# Reshaping a minibinder against bacterial lactoylglutathione lyase

A phenylalanine stood out at this site on bacterial lactoylglutathione lyase, offering a binder both an aromatic ring to pack against and a strand backbone to pair with. All structures and outcomes here were computed rather than measured, so every effect on binding is a prediction.

Target sequence: MTEQADLINKLGLDSPTQVCLVVRELEQAAQYYENVLGIGPFVFPKIHYKEITYLGQPSDGYWEMAFARMGPLELELSCPLQTPSIYEDFLNEHGEGLHHLGFDIDDLDATIAQAESLGIGVLMSGRTDQGGFAHLDTRKVGGTIFEAIQRPAPRV

Starting minibinder: DIEEELKEVVYEFANRYPPYEDDDDYVIWIILYKGYWYIFELNDEGIRLYEKYDADYKKYALEMLKQ

Predicted complex (target, then binder):
Amino acid sequence: MTEQADLINKLGLDSPTQVCLVVRELEQAAQYYENVLGIGPFVFPKIHYKEITYLGQPSDGYWEMAFARMGPLELELSCPLQTPSIYEDFLNEHGEGLHHLGFDIDDLDATIAQAESLGIGVLMSGRTDQGGFAHLDTRKVGGTIFEAIQRPAPRV
Amino acid sequence: DIEEELKEVVYEFANRYPPYEDDDDYVIWIILYKGYWYIFELNDEGIRLYEKYDADYKKYALEMLKQ
Repeated sequence: MTEQADLINKLGLDSPTQVCLVVRELEQAAQYYENVLGIGPFVFPKIHYKEITYLGQPSDGYWEMAFARMGPLELELSCPLQTPSIYEDFLNEHGEGLHHLGFDIDDLDATIAQAESLGIGVLMSGRTDQGGFAHLDTRKVGGTIFEAIQRPAPRV
Repeated sequence: DIEEELKEVVYEFANRYPPYEDDDDYVIWIILYKGYWYIFELNDEGIRLYEKYDADYKKYALEMLKQ
């Protein structure tokens, strides 16, 4: 293994597909974005994660979400309802605001392993039958969380 | 037709989010659009609009997510 090979093994988080804002009142925020900015329709999915971790430990934190297309990006509005979660942490420290950029990836386990090899820990993660997410602690430079998202296979 | 446009939105998002599979024959999808809540049911036979609420009158749509 050479140093040059290590330099080409990047996380591949270079093309964001999502931006997330943390909000205190989910439906009111969605209505505001539709009425003022014309962003919508907003979808409120019921998502069941089979396991959630927070700072490396099992967690029963809970939050609700709304999604809309925002040009080429997906806008996520997230509203924490039950601690612990990184969204509650963000509200407590910063108030409402821009929380993370999200990136679609192919293999969540591989992405997490590579991030850890680069010294980037996982703040929160969740799993489903066909994918999941991991919030990577990329805040050291630029203060922004990057979320790796493994989507389910397309239904064709 | 707004209903048909929203059905396409449901299909788009259903492909991005895994459905919760319990013994249920369908999954609900909740949309807020132009002052109304739309509740759709999606199953093997397709998608249909189950209920439509004025957004200012009822806020119960989000309570369905907690079930």

That residue was target Phe44. The 67-residue binder paired its first strand with target Phe42 and Phe44, while its first helix covered target Pro41, Val43 and Phe67. Each step was compared with the current lead, initially this design.

## Step 1: L6K, P18L and L32F

The L6K, P18L and L32F substitutions sharply reduced predicted affinity and were discarded. Binder Leu6 had rested on target Pro41, binder Pro18 on target Thr128 and Pro152, and binder Leu32 on target Ala30, Gln31 and Phe44. The variant could not be placed reliably. Putting a charge into a nonpolar contact at position 6 may have hurt, but no replacement was tested alone.

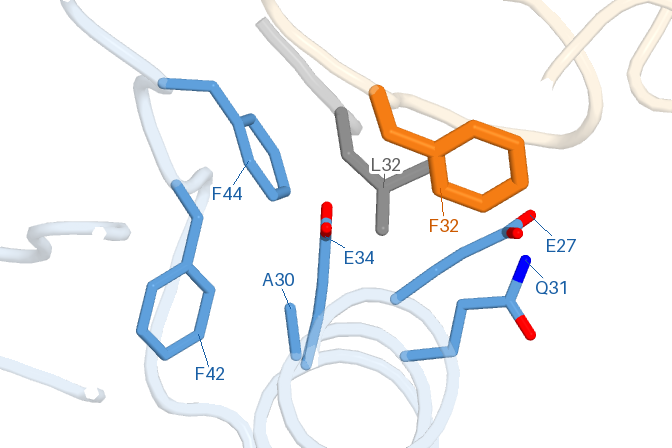
L32F near target Glu27, Gln31, Phe42 and Phe44, with the old side chain gray, the new one orange and target residues blue. In every panel, a dashed line is a polar contact in that particular model; the text goes by what most predictions agree on, which may be fewer bonds.

## Step 2: K59E

Variant K59E behaved in the model as a binder equivalent to the current lead and was not kept. Lys59, in the binder's second helix, had only grazed target Glu27, and glutamate made no lasting contact, so there was probably little to lose.

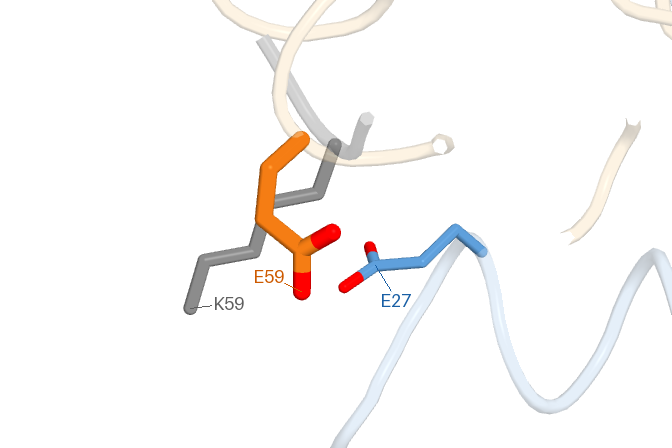
K59E beside target Glu27.

## Step 3: R16K

Carrying R16K, the binder was predicted to bind better and became the current lead. Arg16, in its first helix, had formed a salt bridge with target Glu74 while lying near the positive target Arg151. Lysine kept the bridge and packed against Arg151, and binder Glu12 gained a salt bridge with target Arg69. The smaller charged group may have fitted better between these opposing charges.

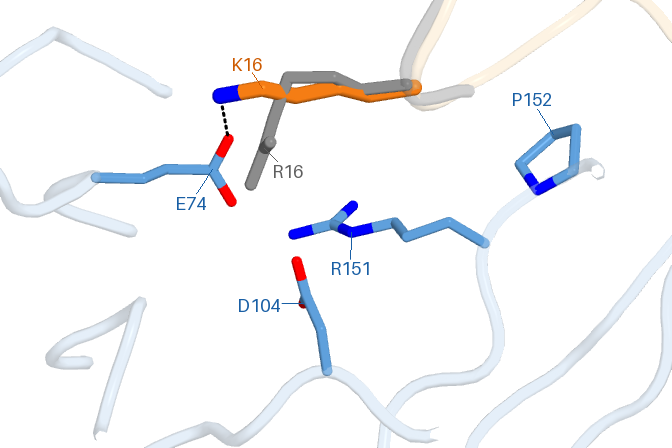
R16K with target Glu74, Asp104, Arg151 and Pro152.

## Step 4: E21N, K66A and Q67H

With E21N, K66A and Q67H made, binding was expected to stay about the same, and none was retained. In a binder loop, Asn21 gave up a backbone hydrogen bond to target Asp129 but also removed a like-charge pairing with it, perhaps an even trade. Binder positions 66 and 67 lost only marginal contacts.

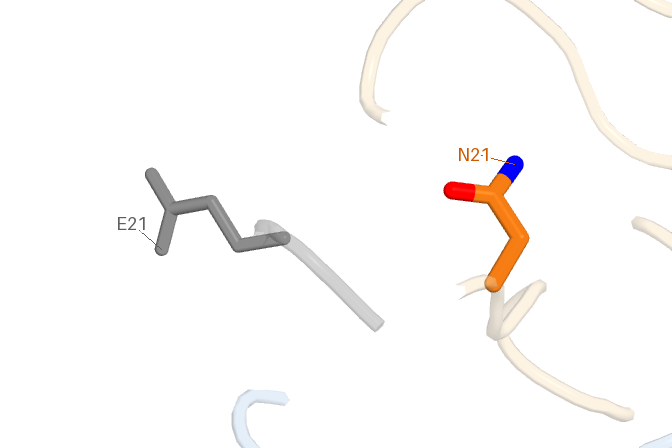
E21N, with the old binder laid onto the new pose and no target residue near enough to draw.

## Step 5: E5Y, I31V and W37Y

The E5Y, I31V and W37Y substitutions enhanced predicted affinity and were carried forward. In the binder's first helix, Tyr5 reached target Pro41, where glutamate had made no stable contact. On its second strand, Tyr37 preserved tryptophan's packing against target Glu27 and Phe44 and added a hydrogen bond to Glu27. Binder Val31 had less contact with target Val43 than isoleucine had. Either tyrosine could have contributed, but the gain belonged to the set.

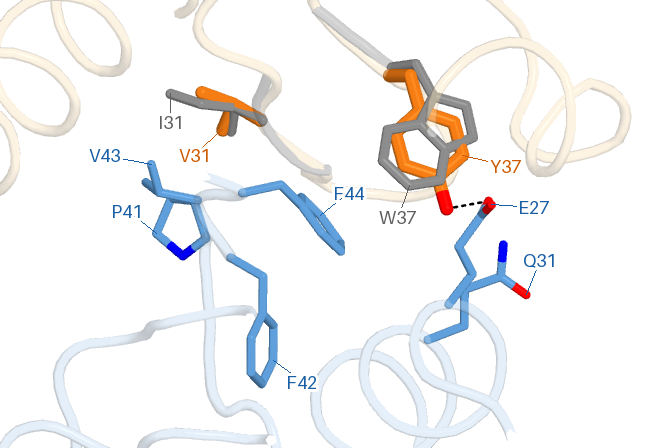
W37Y and I31V with target Glu27, Pro41, Val43 and Phe44.

## Step 6: Y20T, I30V and K58G

The variant with Y20T, I30V and K58G was modelled as equivalent to the current lead and was set aside. Binder loop position 20 exchanged packing against target His48 for a hydrogen bond to its backbone. Binder Val30 held target Phe44 as isoleucine had, while binder Gly58 largely let go of target Glu27.

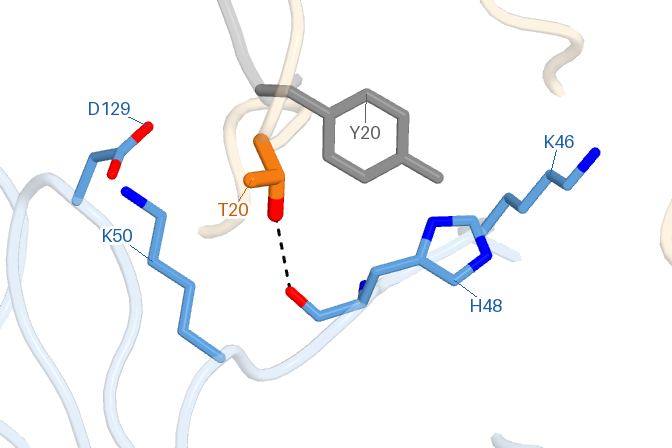
Y20T with target Lys46, His48, Lys50 and Asp129.

## Step 7: L32F, L65Q and Q67D

Carrying L32F, L65Q and Q67D, the binder was predicted to bind like the current lead, which stayed in place. Binder Phe32 kept the strand pairing and lay against target Gln31, Glu34 and Phe44. Binder Gln65 traded packing on Phe44 for a hydrogen bond to its backbone, and binder Asp67 lost a backbone hydrogen bond to target Lys46. Since Phe32 was tolerated here, it seemed unlikely to explain step 1 alone.

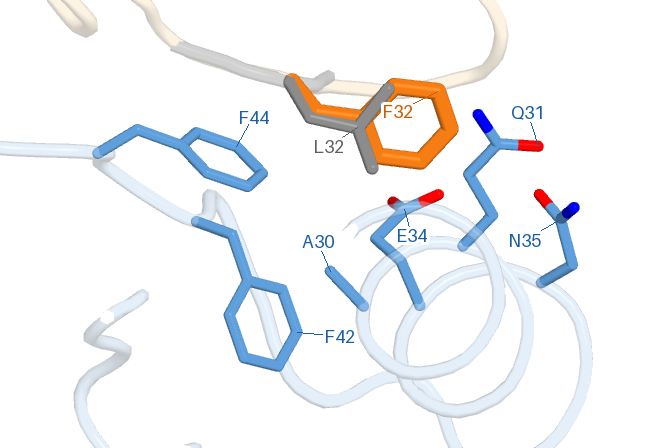
L32F with target Gln31, Glu34, Phe42 and Phe44.

## Step 8: Y17N

Making Y17N was expected to compromise binding, and the replacement was dropped. From the loop after the binder's first helix, Tyr17 had hydrogen-bonded to target Gln18, Glu74 and Arg151 and packed against target Ile47, Phe67 and Glu74. Asparagine retained only the bond to Arg151. It was probably too short to span a site that suited both a ring and a polar tip.

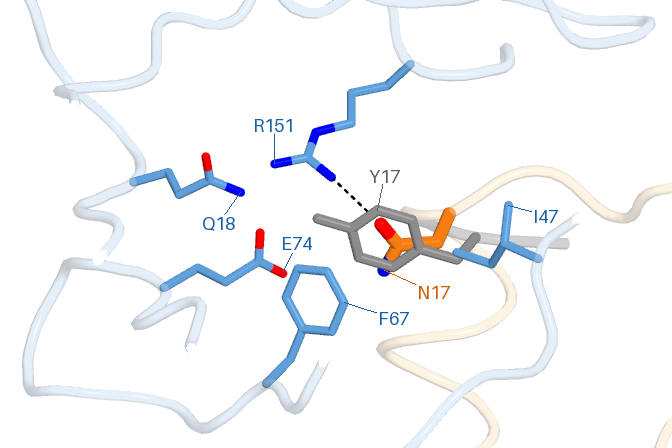
Y17N with target Gln18, Ile47, Phe67, Glu74 and Arg151.

## Step 9: F13P, L32F and Y37A

The F13P, L32F and Y37A substitutions greatly reduced computed affinity and were rejected. Binder Phe13 had touched target Val43, Phe67, Ala68 and Glu74, whereas proline reached only Val43. Binder Ala37 lost target Glu27 and Phe44, and binder Phe32 kept Phe44 but no longer paired with target Phe42. Removing aromatic packing while putting proline into a helix offered a plausible explanation, though the effects could not be separated.

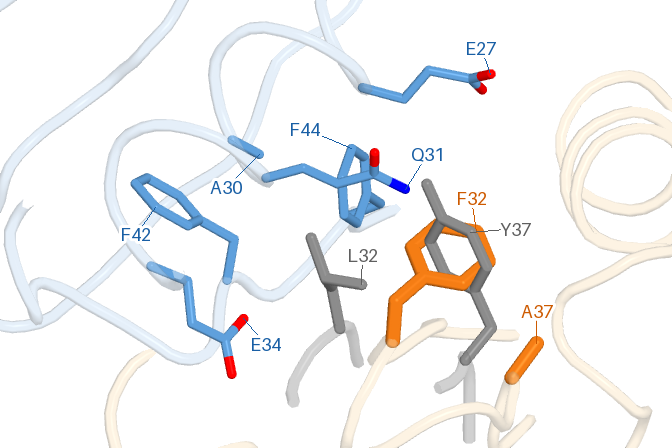
L32F and Y37A with target Glu27, Gln31, Phe42 and Phe44.

## Step 10: Y17N, W29F, I30V and L62M

The variant combining Y17N, W29F, I30V and L62M roughly matched the current lead in predicted binding and was not adopted. Binder Asn17 again held only target Arg151. Binder Phe29 kept target Pro45 but lost Val43, while binder Val30 and Met62 preserved their predecessors' contacts. Because Y17N alone had hurt, the other replacements may have compensated.

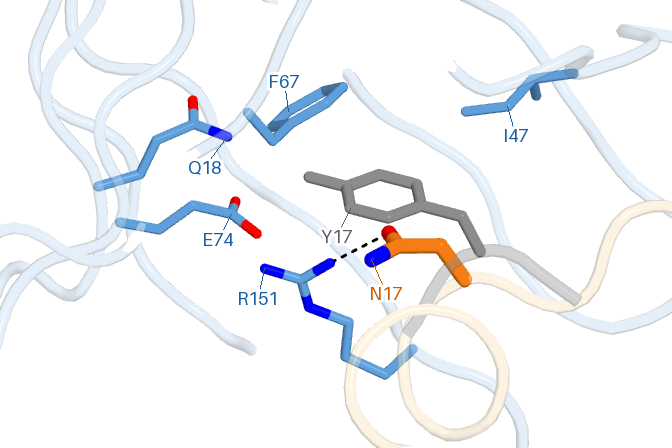
Y17N among target Gln18, Ile47, Phe67, Glu74 and Arg151.

## Step 11: L32Y, Y33H and K66R

Carrying L32Y, Y33H and K66R, the binder bound better in the model and became the current lead. On its first strand, Tyr32 kept the backbone pairing and added a hydrogen bond to target Asn35, which leucine's side chain could not offer. Binder His33 stayed on target Pro41 and hydrogen-bonded to target Glu34. Binder Arg66 formed a salt bridge with target Glu64, which lysine had merely brushed. Together, these polar contacts probably accounted for the gain.

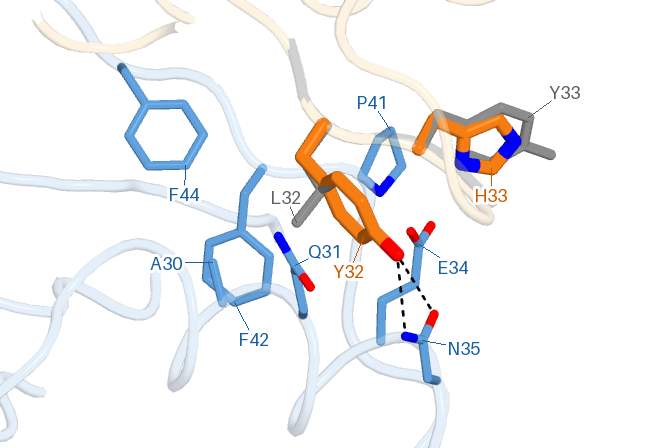
L32Y and Y33H with target Glu34, Asn35, Pro41 and Phe44.

## Step 12: R48K, Y57E and K58G

With R48K, Y57E and K58G made, predicted binding was essentially untouched, and the current lead stood. These positions, in the binder's third strand, a loop and its second helix, had no persistent target contact before or after.

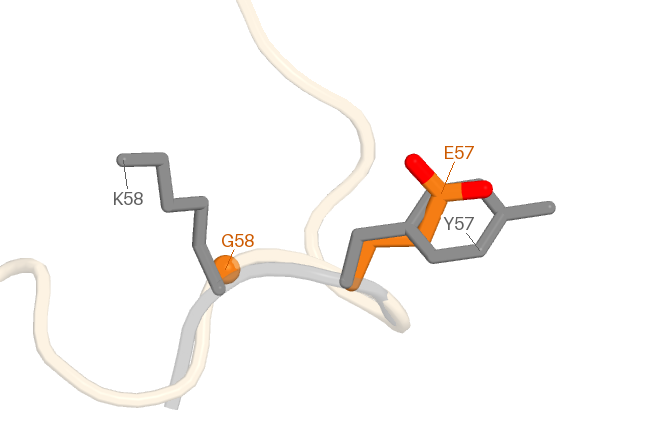
K58G and Y57E, with no target residue near enough to draw.

## Step 13: N15E, W29F, I30V and L62M

The N15E, W29F, I30V and L62M substitutions enhanced modelled affinity and were kept. Binder position 15 still only skimmed target Pro152, and binder Val30 and Met62 still lay against target Phe44. As binder position 29 shrank away from target Val43, binder Phe13 gained target Pro45 but lost Ala68 and Glu74. The contacts did not clearly explain the gain, although step 10 also suggested that W29F, I30V and L62M helped as a group.

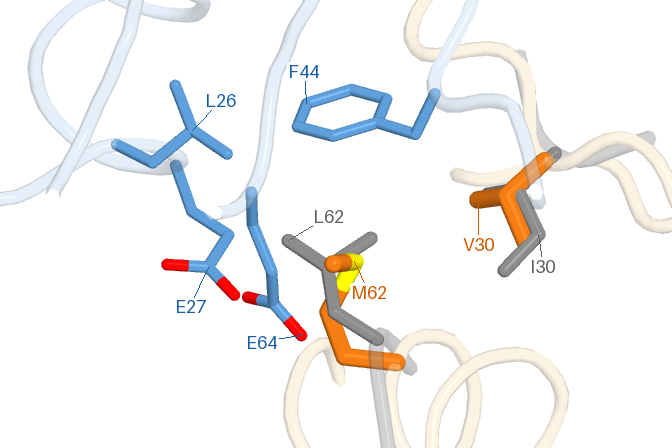
L62M and I30V with target Leu26, Glu27, Phe44 and Glu64.

## Step 14: E63I

Variant E63I behaved as a compromised binder in the prediction and was discarded. Neither side chain at this position in the binder's second helix engaged the target, although binder Tyr37 lost its packing against target Gln31. The cause was unclear and possibly indirect.

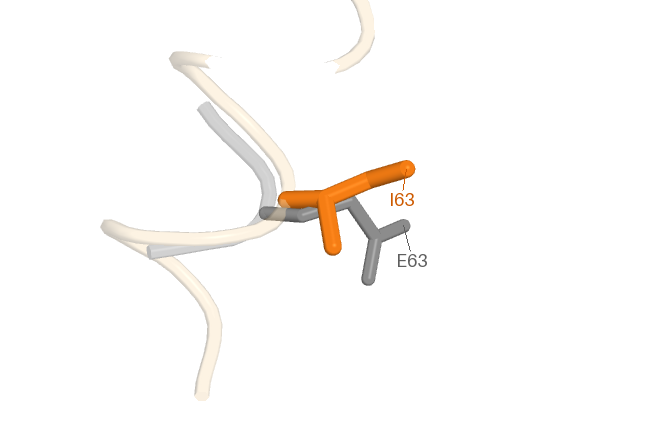
E63I, with no target residue close enough to show.

## Step 15: P18G, D23E and V27A

Carrying P18G, D23E and V27A, the binder was computed to bind like the current lead and did not replace it. Binder Gly18 surrendered proline's packing against target Gln130 and Pro152, while binder positions 23 and 27 had little or no contact to lose. A new backbone hydrogen bond between binder Ile28 and target Lys46 may have offset the loss.

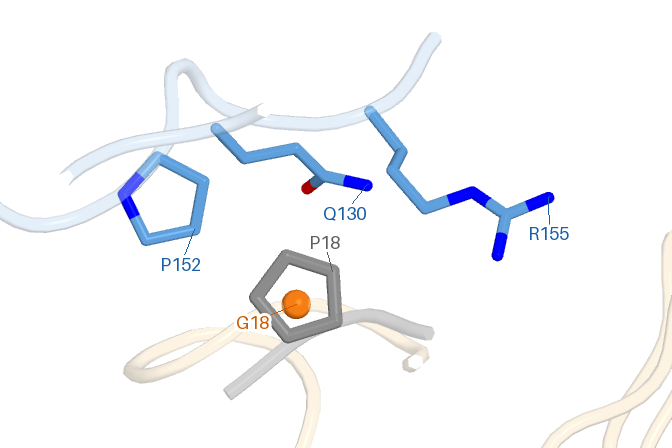
P18G with target Gln130, Pro152 and Arg155.

## Step 16: K34R

Making K34R was expected to leave binding much as it was, so lysine stayed. This binder loop residue hydrogen-bonded to target Glu34 through its backbone in both versions, which probably made the choice of side chain unimportant.

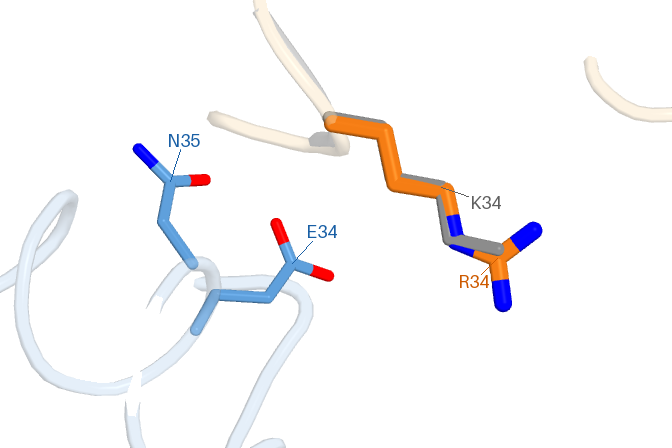
K34R with target Glu34 and Asn35.

## The final design

The design from step 13 was the best overall, with a confidently modelled interface and far better predicted binding than the start. It carried E5Y, N15E, R16K, W29F, I30V, I31V, L32Y, Y33H, W37Y, L62M and K66R.

Final sequence: DIEEYLKEVVYEFAEKYPPYEDDDDYVIFVVYHKGYYYIFELNDEGIRLYEKYDADYKKYAMEMLRQ

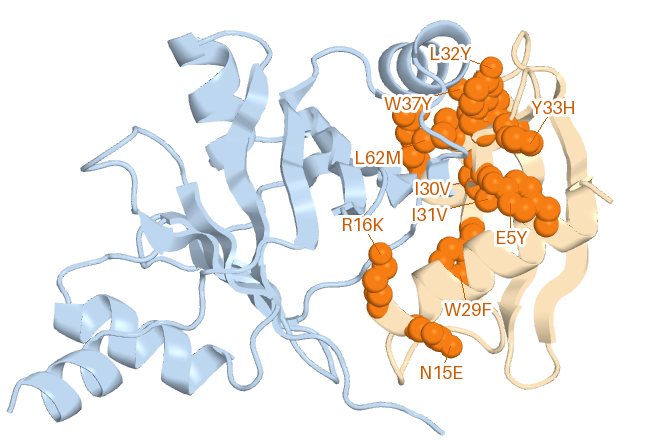
The final complex, with the target pale blue, the binder pale orange and side chains that differ from the start as orange spheres.

## What this target wanted from a binder

The predictions favored backbone pairing from binder positions 30 and 32 to target Phe44 and Phe42, surrounded by nonpolar packing. Binder Val30, Tyr37, Met62 and Leu65 enclosed target Phe44, and binder Tyr5, Leu6 and Val9 covered target Pro41. The ring of binder Phe13 spanned target Val43, Pro45 and Phe67.

Around that core, they favored well-matched polar groups. Single replacements supported tyrosine over asparagine at binder position 17 and lysine over arginine at 16, both facing target Glu74 and Arg151. Grouped replacements supported rings able to hydrogen-bond at binder positions 32, 33 and 37, along with arginine at 66 opposite target Glu64.

The predictions argued against shortening binder Tyr17 and against isoleucine at binder position 63, even though the latter lay off the interface. They argued most strongly against the combinations that included lysine at binder position 6 or stripped the rings from positions 13 and 37.